Q: The target is a Nudix hydrolase domain-containing protein from Veronia.

Target sequence: MIDQTKLKERKLKVCPVVSREMNGETEVLAFCHPLAGKQLVKGTIEIAESPSDAAIRELYEESGVTVIGAPRFLCHWHAVHQNQEWYFYHCQTEKLVGSWQHFTNDDGGHHFAFFWHRLKQLPDSDWHPVFRDALAEIAKHF

Starting minibinder sequence: QDRKDEFERKFKKIIKEFIKEVKKELPDDGEAQKFIKMLEAALAKGPENAAAVIKALVAEYPEVNEIFKKLKKKFKDLMADR

Backbone model:
């Protein structure tokens, strides 16, 4: 059930999770913002938009990556940061390279540097706490 | 669209506050004033252009490193808000 109050307050977020297996380890797609550091693709679910559609849209907008088929729901999560509610979706994609840069016009234009984060690796302080907590939540599903 | 403009405005505000604090810490010499002028011009073009100049300025004037750490924390919070 989507919380309509939090939807209007822009507190409902989607996190499209793209994963791969590398040397027997699960890795998830992440990126580095030039000033804000390491983070996951995430964004606000808009009014009249399903969380699944928001996952497809946010992944494409922030990374240029297209989802194959329908995203698979992983979990709903209450984030401490600003009482946000996150909806995690696993997104199938074509095989992706180990790193790339993607230009986005969000916030006036930035290049996001994409990389793969090994889920068993403890995230460092370049990650905002909300993303460190999100990574721990994602790891529960792999 | 209005959301993208709002976020750009917030990013620019954070950089403007950074410039104000840095001006108080930098030496009163021509090279420091050149960096300030470059940063103001880069900010007019957008936050990404300003980021490169900020990094160069911090590399040249390590005394502003604590101000830079505050800047990074504000950007991290803003991205987490998105």
């Amino acid at each position: 059930m989507i919380d309509q109050t939090k939807l209007k307050e822009r507190k409902l977020k989607v996190c499209p999770v793209v994963s791969r297996e590398m040397n027997g380890e699960t890795e998830v797609l992440a990126f580095c913002h030039p000033l804000a550091g390491k983070q996951l693709v995430k964004g606000t679910i808009e009014i009249a938009e399903s969380p699944s559609d928001a996952a497809i849209r946010e992944l494409y907008e922030e990374s240029g990556v297209t989802v194959i088929g329908a995203p698979r729901f992983l979990c709903h999560w209450h984030a401490v940061h600003q009482n946000q509610e996150w909806y995690f979706y696993h997104c199938q994609t074509e095989k992706l390279v180990g790193s790339w840069q993607h230009f986005t016009n969000d916030d006036g234009g930035h290049h996001f540097a994409f990389f793969w984060h090994r889920l068993k690796q403890l995230p460092d302080s370049d990650w905002h706490p909300v993303f460190r907590d999100a990574l721990a939540e994602i790891a529960k599903h792999f | 669209q209005d959301r993208k403009d709002e976020f750009e405005r917030k990013f620019k505000k954070i950089i403007k506050e950074f410039i104000k604090e840095v001006k108080k810490e930098l030496p009163d010499d021509g090279e420091a004033q050149k960096f300030i002028k470059m940063l103001e011009a880069a900010l007019a073009k957008g936050p990404e252009n300003a980021a490169a100049v900020i990094k160069a300025l911090v590399a040249e004037y390590p005394e502003v490193n604590e101000i830079f750490k505050k800047l990074k924390k504000k950007f991290k919070d803003l991205m987490a808000d998105r």

A: All structures and effects on binding here are computed predictions, not measurements.

Q: The first design makes F75->Q and R82->P in the binder. F75 rests against target L35 and A36, while R82 forms a salt bridge with target D106 and backbone hydrogen bonds with target K13, K42 and T44. What happens?

A: Predicted affinity is far lower, so the starting design remains the baseline. No reliable binding pose emerges. Losing an aromatic ring or constraining the terminal backbone with proline could each be responsible.

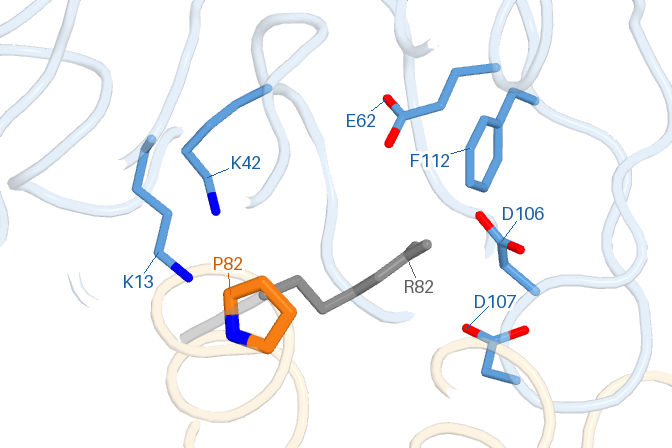
Binder R82->P, laid onto the earlier pose, with the old side chain gray, the new one orange and target residues, including K13, K42 and D106, blue. Only one of the repeated predictions is pictured each time, with dashes for its possible hydrogen bonds; some don't hold up in repeat predictions, and the text doesn't count them.

Q: What about E8->D with K76->Q? Binder E8 touches target G108. Binder K76 lies against target A36 and H128, hydrogen bonds to the backbones of A36 and D126, and pairs with D126's charge.

A: This scores below the baseline. D8 sits near the like-charged target D107. Q76 keeps the A36 bond but loses both links to D126, which pairs with binder K72 instead. Either the repulsion or the lost links may matter.

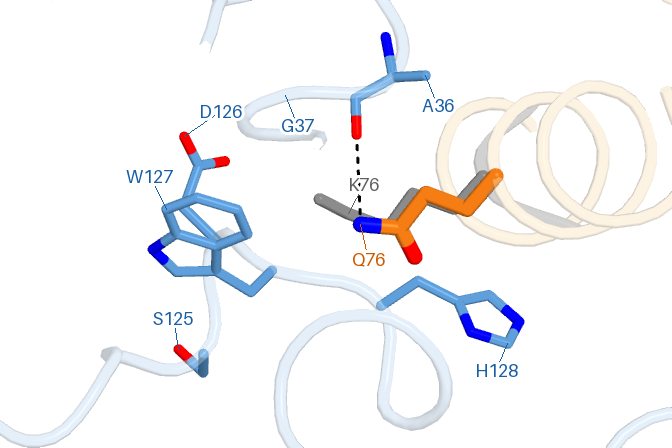
Binder K76->Q beside target A36, D126 and H128.

Q: Binder A80 nestles against target H81 and H128, its backbone bonding to target K42 and Q84. How does A80->E fare?

A: It comes out far behind in the prediction. Glutamate hydrogen bonds to both histidines, but the Q84 bond disappears, as does binder D81's bond to target H81. The larger side chain probably displaces a closely fitted helix end.

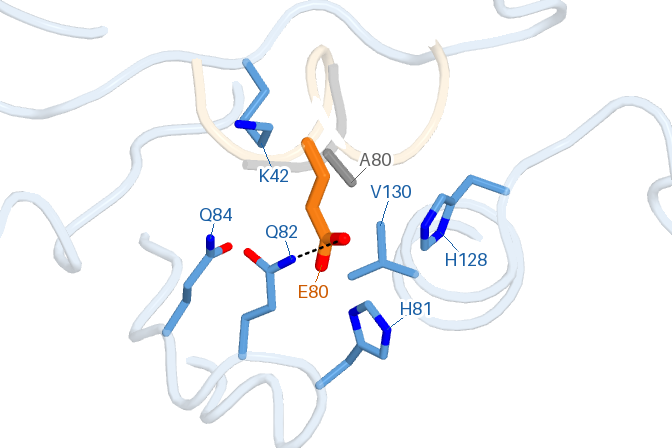
Binder A80->E among target K42, H81, Q84 and H128.

Q: And M79->I? The binder's methionine contacts target H33, A36 and Q39, with a backbone bond to target K42.

A: It is expected to reduce affinity greatly. Isoleucine keeps the other contacts but misses H33, and binder R82 loses its bond to target T44. This spot seems to need methionine's long, unbranched reach.

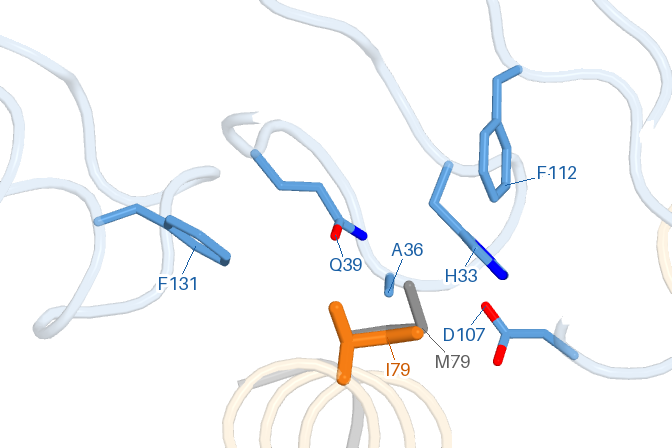
Binder M79->I near target H33, A36 and Q39.

Q: Binder R3 leans on target R10, placing two positive charges together. What does R3->Q do?

A: It scores about level with the baseline and is not kept. Glutamine still touches R10 and now hydrogen bonds to it, which suggests the repulsion costs little.

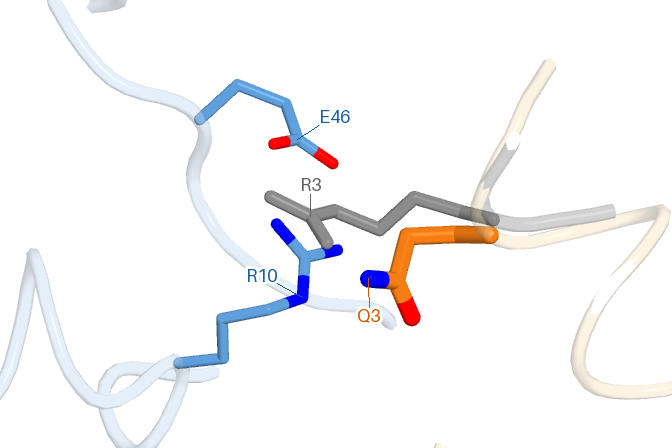
Binder R3->Q with target R10 and E46.

Q: Suppose the binder takes K4->R and K76->R, where the lysines form salt bridges with target D106 and D126, respectively?

A: That design is inferior by the score. R4 only grazes target N105 and D106. R76 bonds to the backbones of target S125 and D126, but loses the bond to target A36 and cedes the salt bridge to binder K72. Positive charge alone appears insufficient at one or both positions.

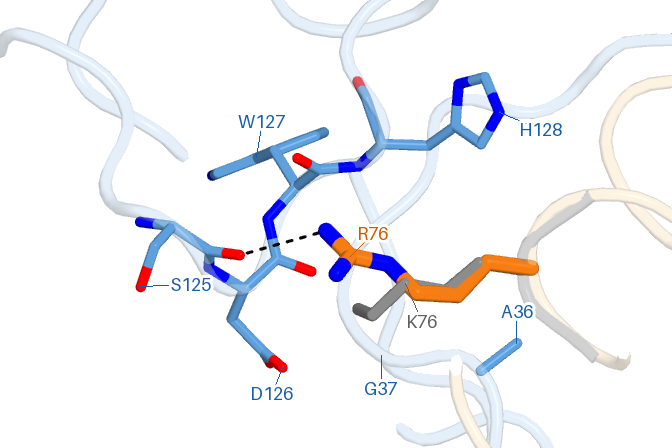
Binder K76->R beside target A36, S125 and D126.

Q: How about R3->W with K76->L, changing the binder residues that meet target R10 and D126?

A: Predicted affinity is much lower. W3 rests on R10, and L76 on target A36 and H128. Leucine cannot make lysine's polar contacts, a plausible cause, though tryptophan's share is unknown.

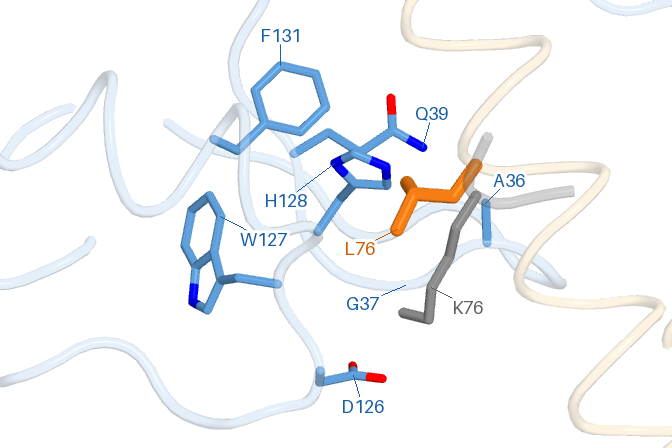
Binder K76->L near target A36, D126 and H128.

Q: Binder D77, in helix 4, hydrogen bonds to target H128. What comes of D77->E?

A: It comes out ahead in the prediction and becomes the baseline. Glutamate keeps the H128 bond, and binder F75 gains contact with target H33. The extra methylene may let the helix settle more comfortably while preserving that bond.

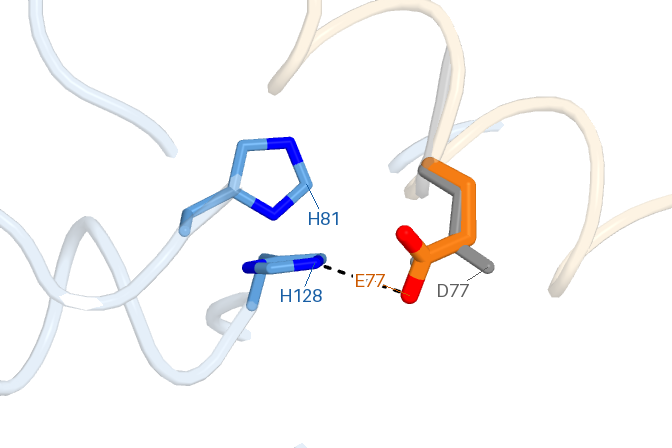
Binder D77->E with target H81 and H128.

Q: In this baseline, binder F7 only brushes target D107. What does F7->L change?

A: Predicted affinity is essentially unchanged, and F7 stays. Leucine makes no lasting target contact, and binder R82 loses its salt bridge to target D106. Neither contact seems decisive.

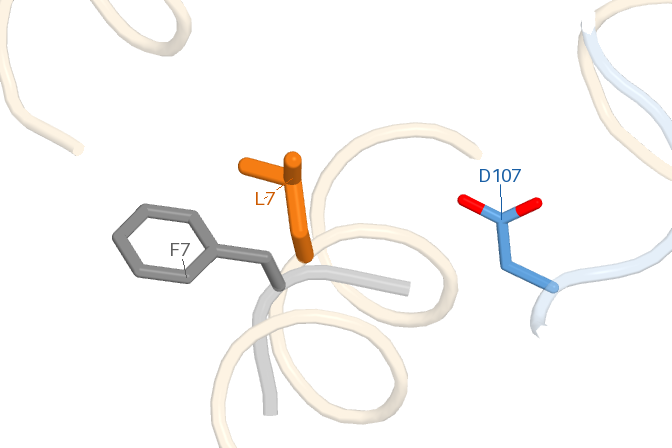
Binder F7->L near target D107.

Q: Binder K76 still bonds to the backbones of target A36 and D126 and pairs with D126's charge. What about K76->F alone?

A: It scores far below the baseline. The ring lies against target A36 and H128 without those polar links, and binder M79 loses its backbone bond to target K42. Nonpolar contact apparently cannot replace lysine's amino group here.

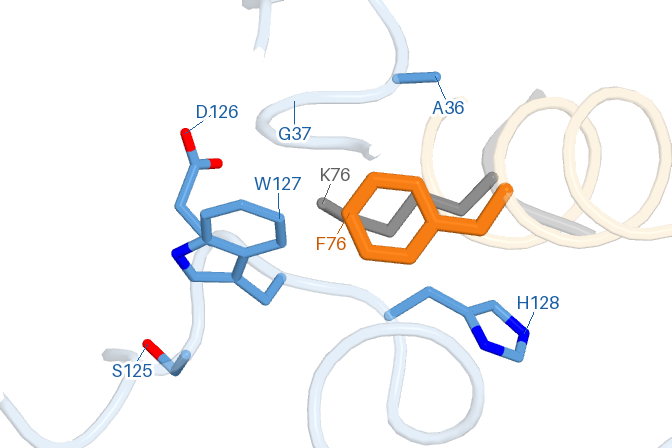
Binder K76->F beside target A36, D126 and H128.

Q: What happens with E6->L and F7->Y in the binder's helix 1? E6 has no persistent target contact, and F7 just skims target D107.

A: The pair is expected to enhance affinity and joins E77 in the baseline. L6 stays off the target, while Y7 settles against D107. Binder F11 also gains target H110, and binder M79 gains target F112. A snugger fit may explain this, but neither substitution can take the credit alone.

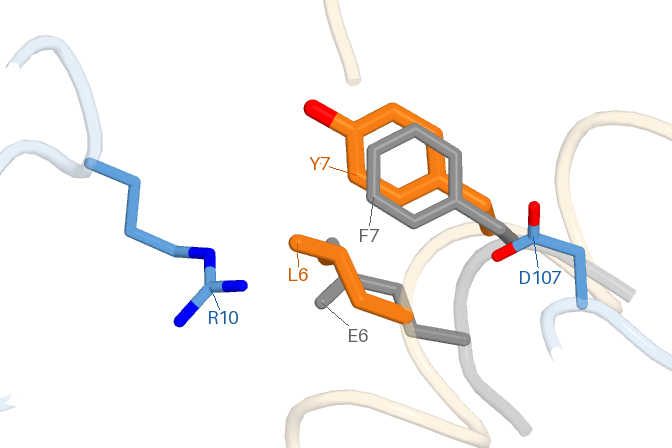
Binder F7->Y and E6->L with target R10 and D107.

Q: Binder Y61 sits in a loop, with no stable target contact. How does Y61->K do?

A: It is about even by the score and is not adopted. Lysine does not engage the target either. Binder Y7, F11 and F68 lose contact with target D107, H110 and L35, respectively, so those contacts may contribute little.

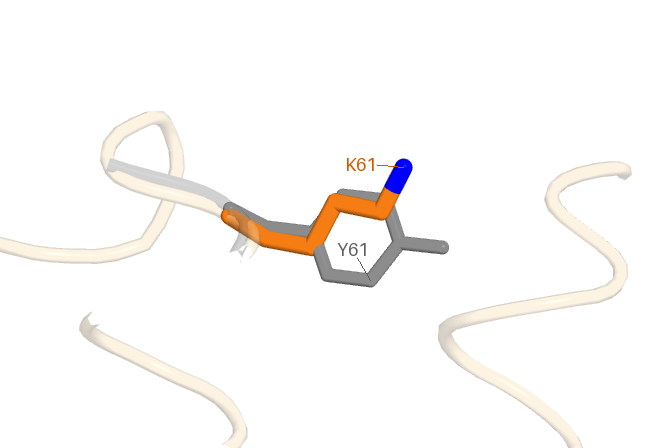
Binder Y61->K, with no target residue close enough to draw.

Q: And F75->T with E77->I? Binder F75 covers target H33, L35 and A36, and binder E77 bonds to target H128.

A: This comes out behind in the prediction. T75 keeps L35 and A36 but not H33, and I77 has no consistent target partner. Binder F11 picks up H33 and L35, apparently too little to offset the missing ring, the missing hydrogen bond, or both.

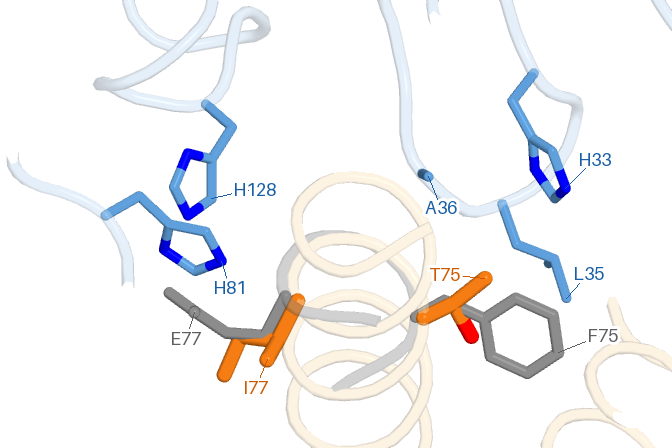
Binder F75->T and E77->I near target H33, L35, A36 and H128.

Q: What does binder F75->W do on that same target patch of H33, L35 and A36?

A: It is expected to reduce affinity. Tryptophan keeps H33 and L35, reaches target H110 and hydrogen bonds to target D107, but leaves A36. Binder Y7 and E8 lose D107, and binder R3 loses a salt bridge to target E46. The bigger ring may crowd helix 1.

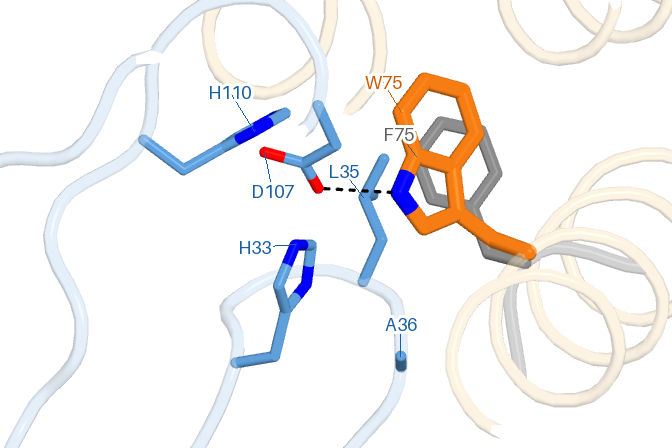
Binder F75->W among target H33, L35, A36, D107 and H110.

Q: What about R3->E with A50->D? In the baseline, binder R3 touches target R10, lies near target R57 and forms salt bridges with target E46, E61 and D106. Binder A50 makes no regular contact.

A: Predicted affinity is about the same, so the baseline stands. E3 pairs with R10 but approaches the negative E46, while D50 hydrogen bonds to target H110. Gains and losses may cancel on this mixed-charge surface.

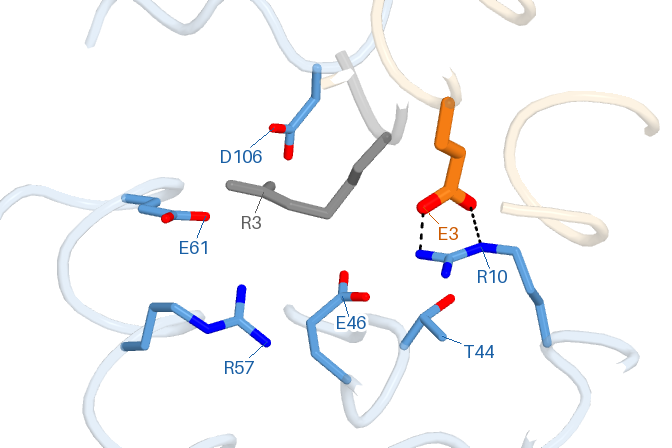
Binder R3->E among target R10, E46, R57, E61 and D106.

Q: How do F68->L and E77->I fare together? Binder F68 touches target L35, and binder E77 holds its bond to target H128.

A: The design is far inferior by the score. L68 loses its hold on the target, I77 scarcely reaches target H81 and H128, and binder K55 loses its bond to the backbone of target P34. Both designs containing I77 fall behind, which points to the H128 bond, although neither isolates it.

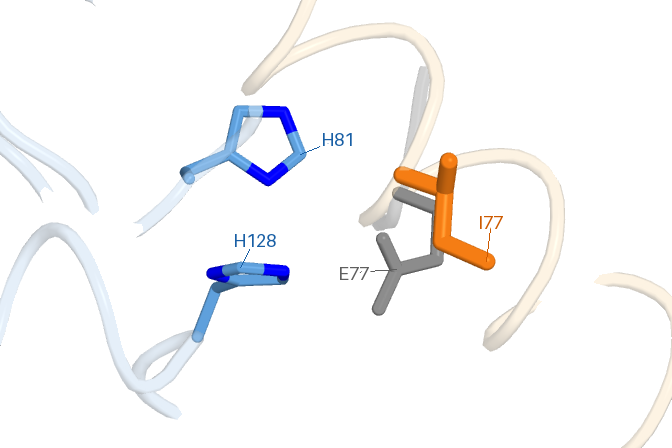
Binder E77->I beside target H81 and H128.

Q: Which design is best overall?

A: The one carrying E6->L, F7->Y and D77->E. It scores above the start, and its interface is predicted with confidence.

Final sequence: QDRKDLYERKFKKIIKEFIKEVKKELPDDGEAQKFIKMLEAALAKGPENAAAVIKALVAEYPEVNEIFKKLKKKFKELMADR

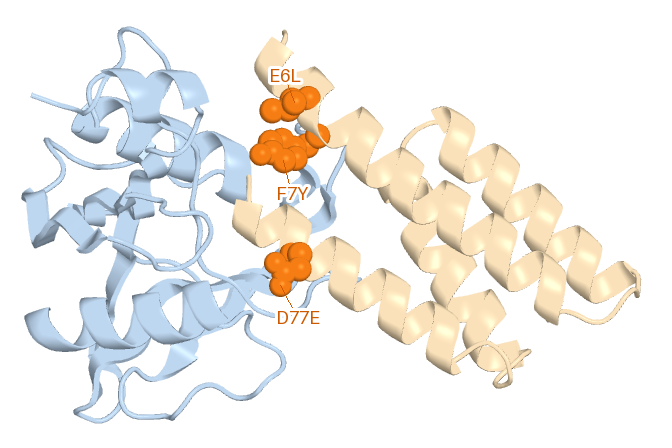
The whole final complex, with the target pale blue, the binder pale orange and side chains that differ from the start as orange spheres.

Q: What does this target want from a binder?

A: The predictions favor an interface carried by the end of the binder's helix 4. They prefer phenylalanine at 75 over target H33, L35 and A36, and lysine at 76 for polar bonds to target A36 and D126. Glutamate suits 77, opposite target H128, while 79 calls for flexible methionine and 80 for small alanine. In the modelled complex, the backbone of binder residues 79 to 82 bonds to target K13, K42 and Q84, an arrangement that seems worth preserving.

In helix 1, the predictions favor L6 and Y7 as a pair and tolerate varied polar residues at 3. They disfavor a larger ring at 75, a hydrophobic residue at 76, branched isoleucine at 79 and glutamate at 80, even when the substitution adds new contacts.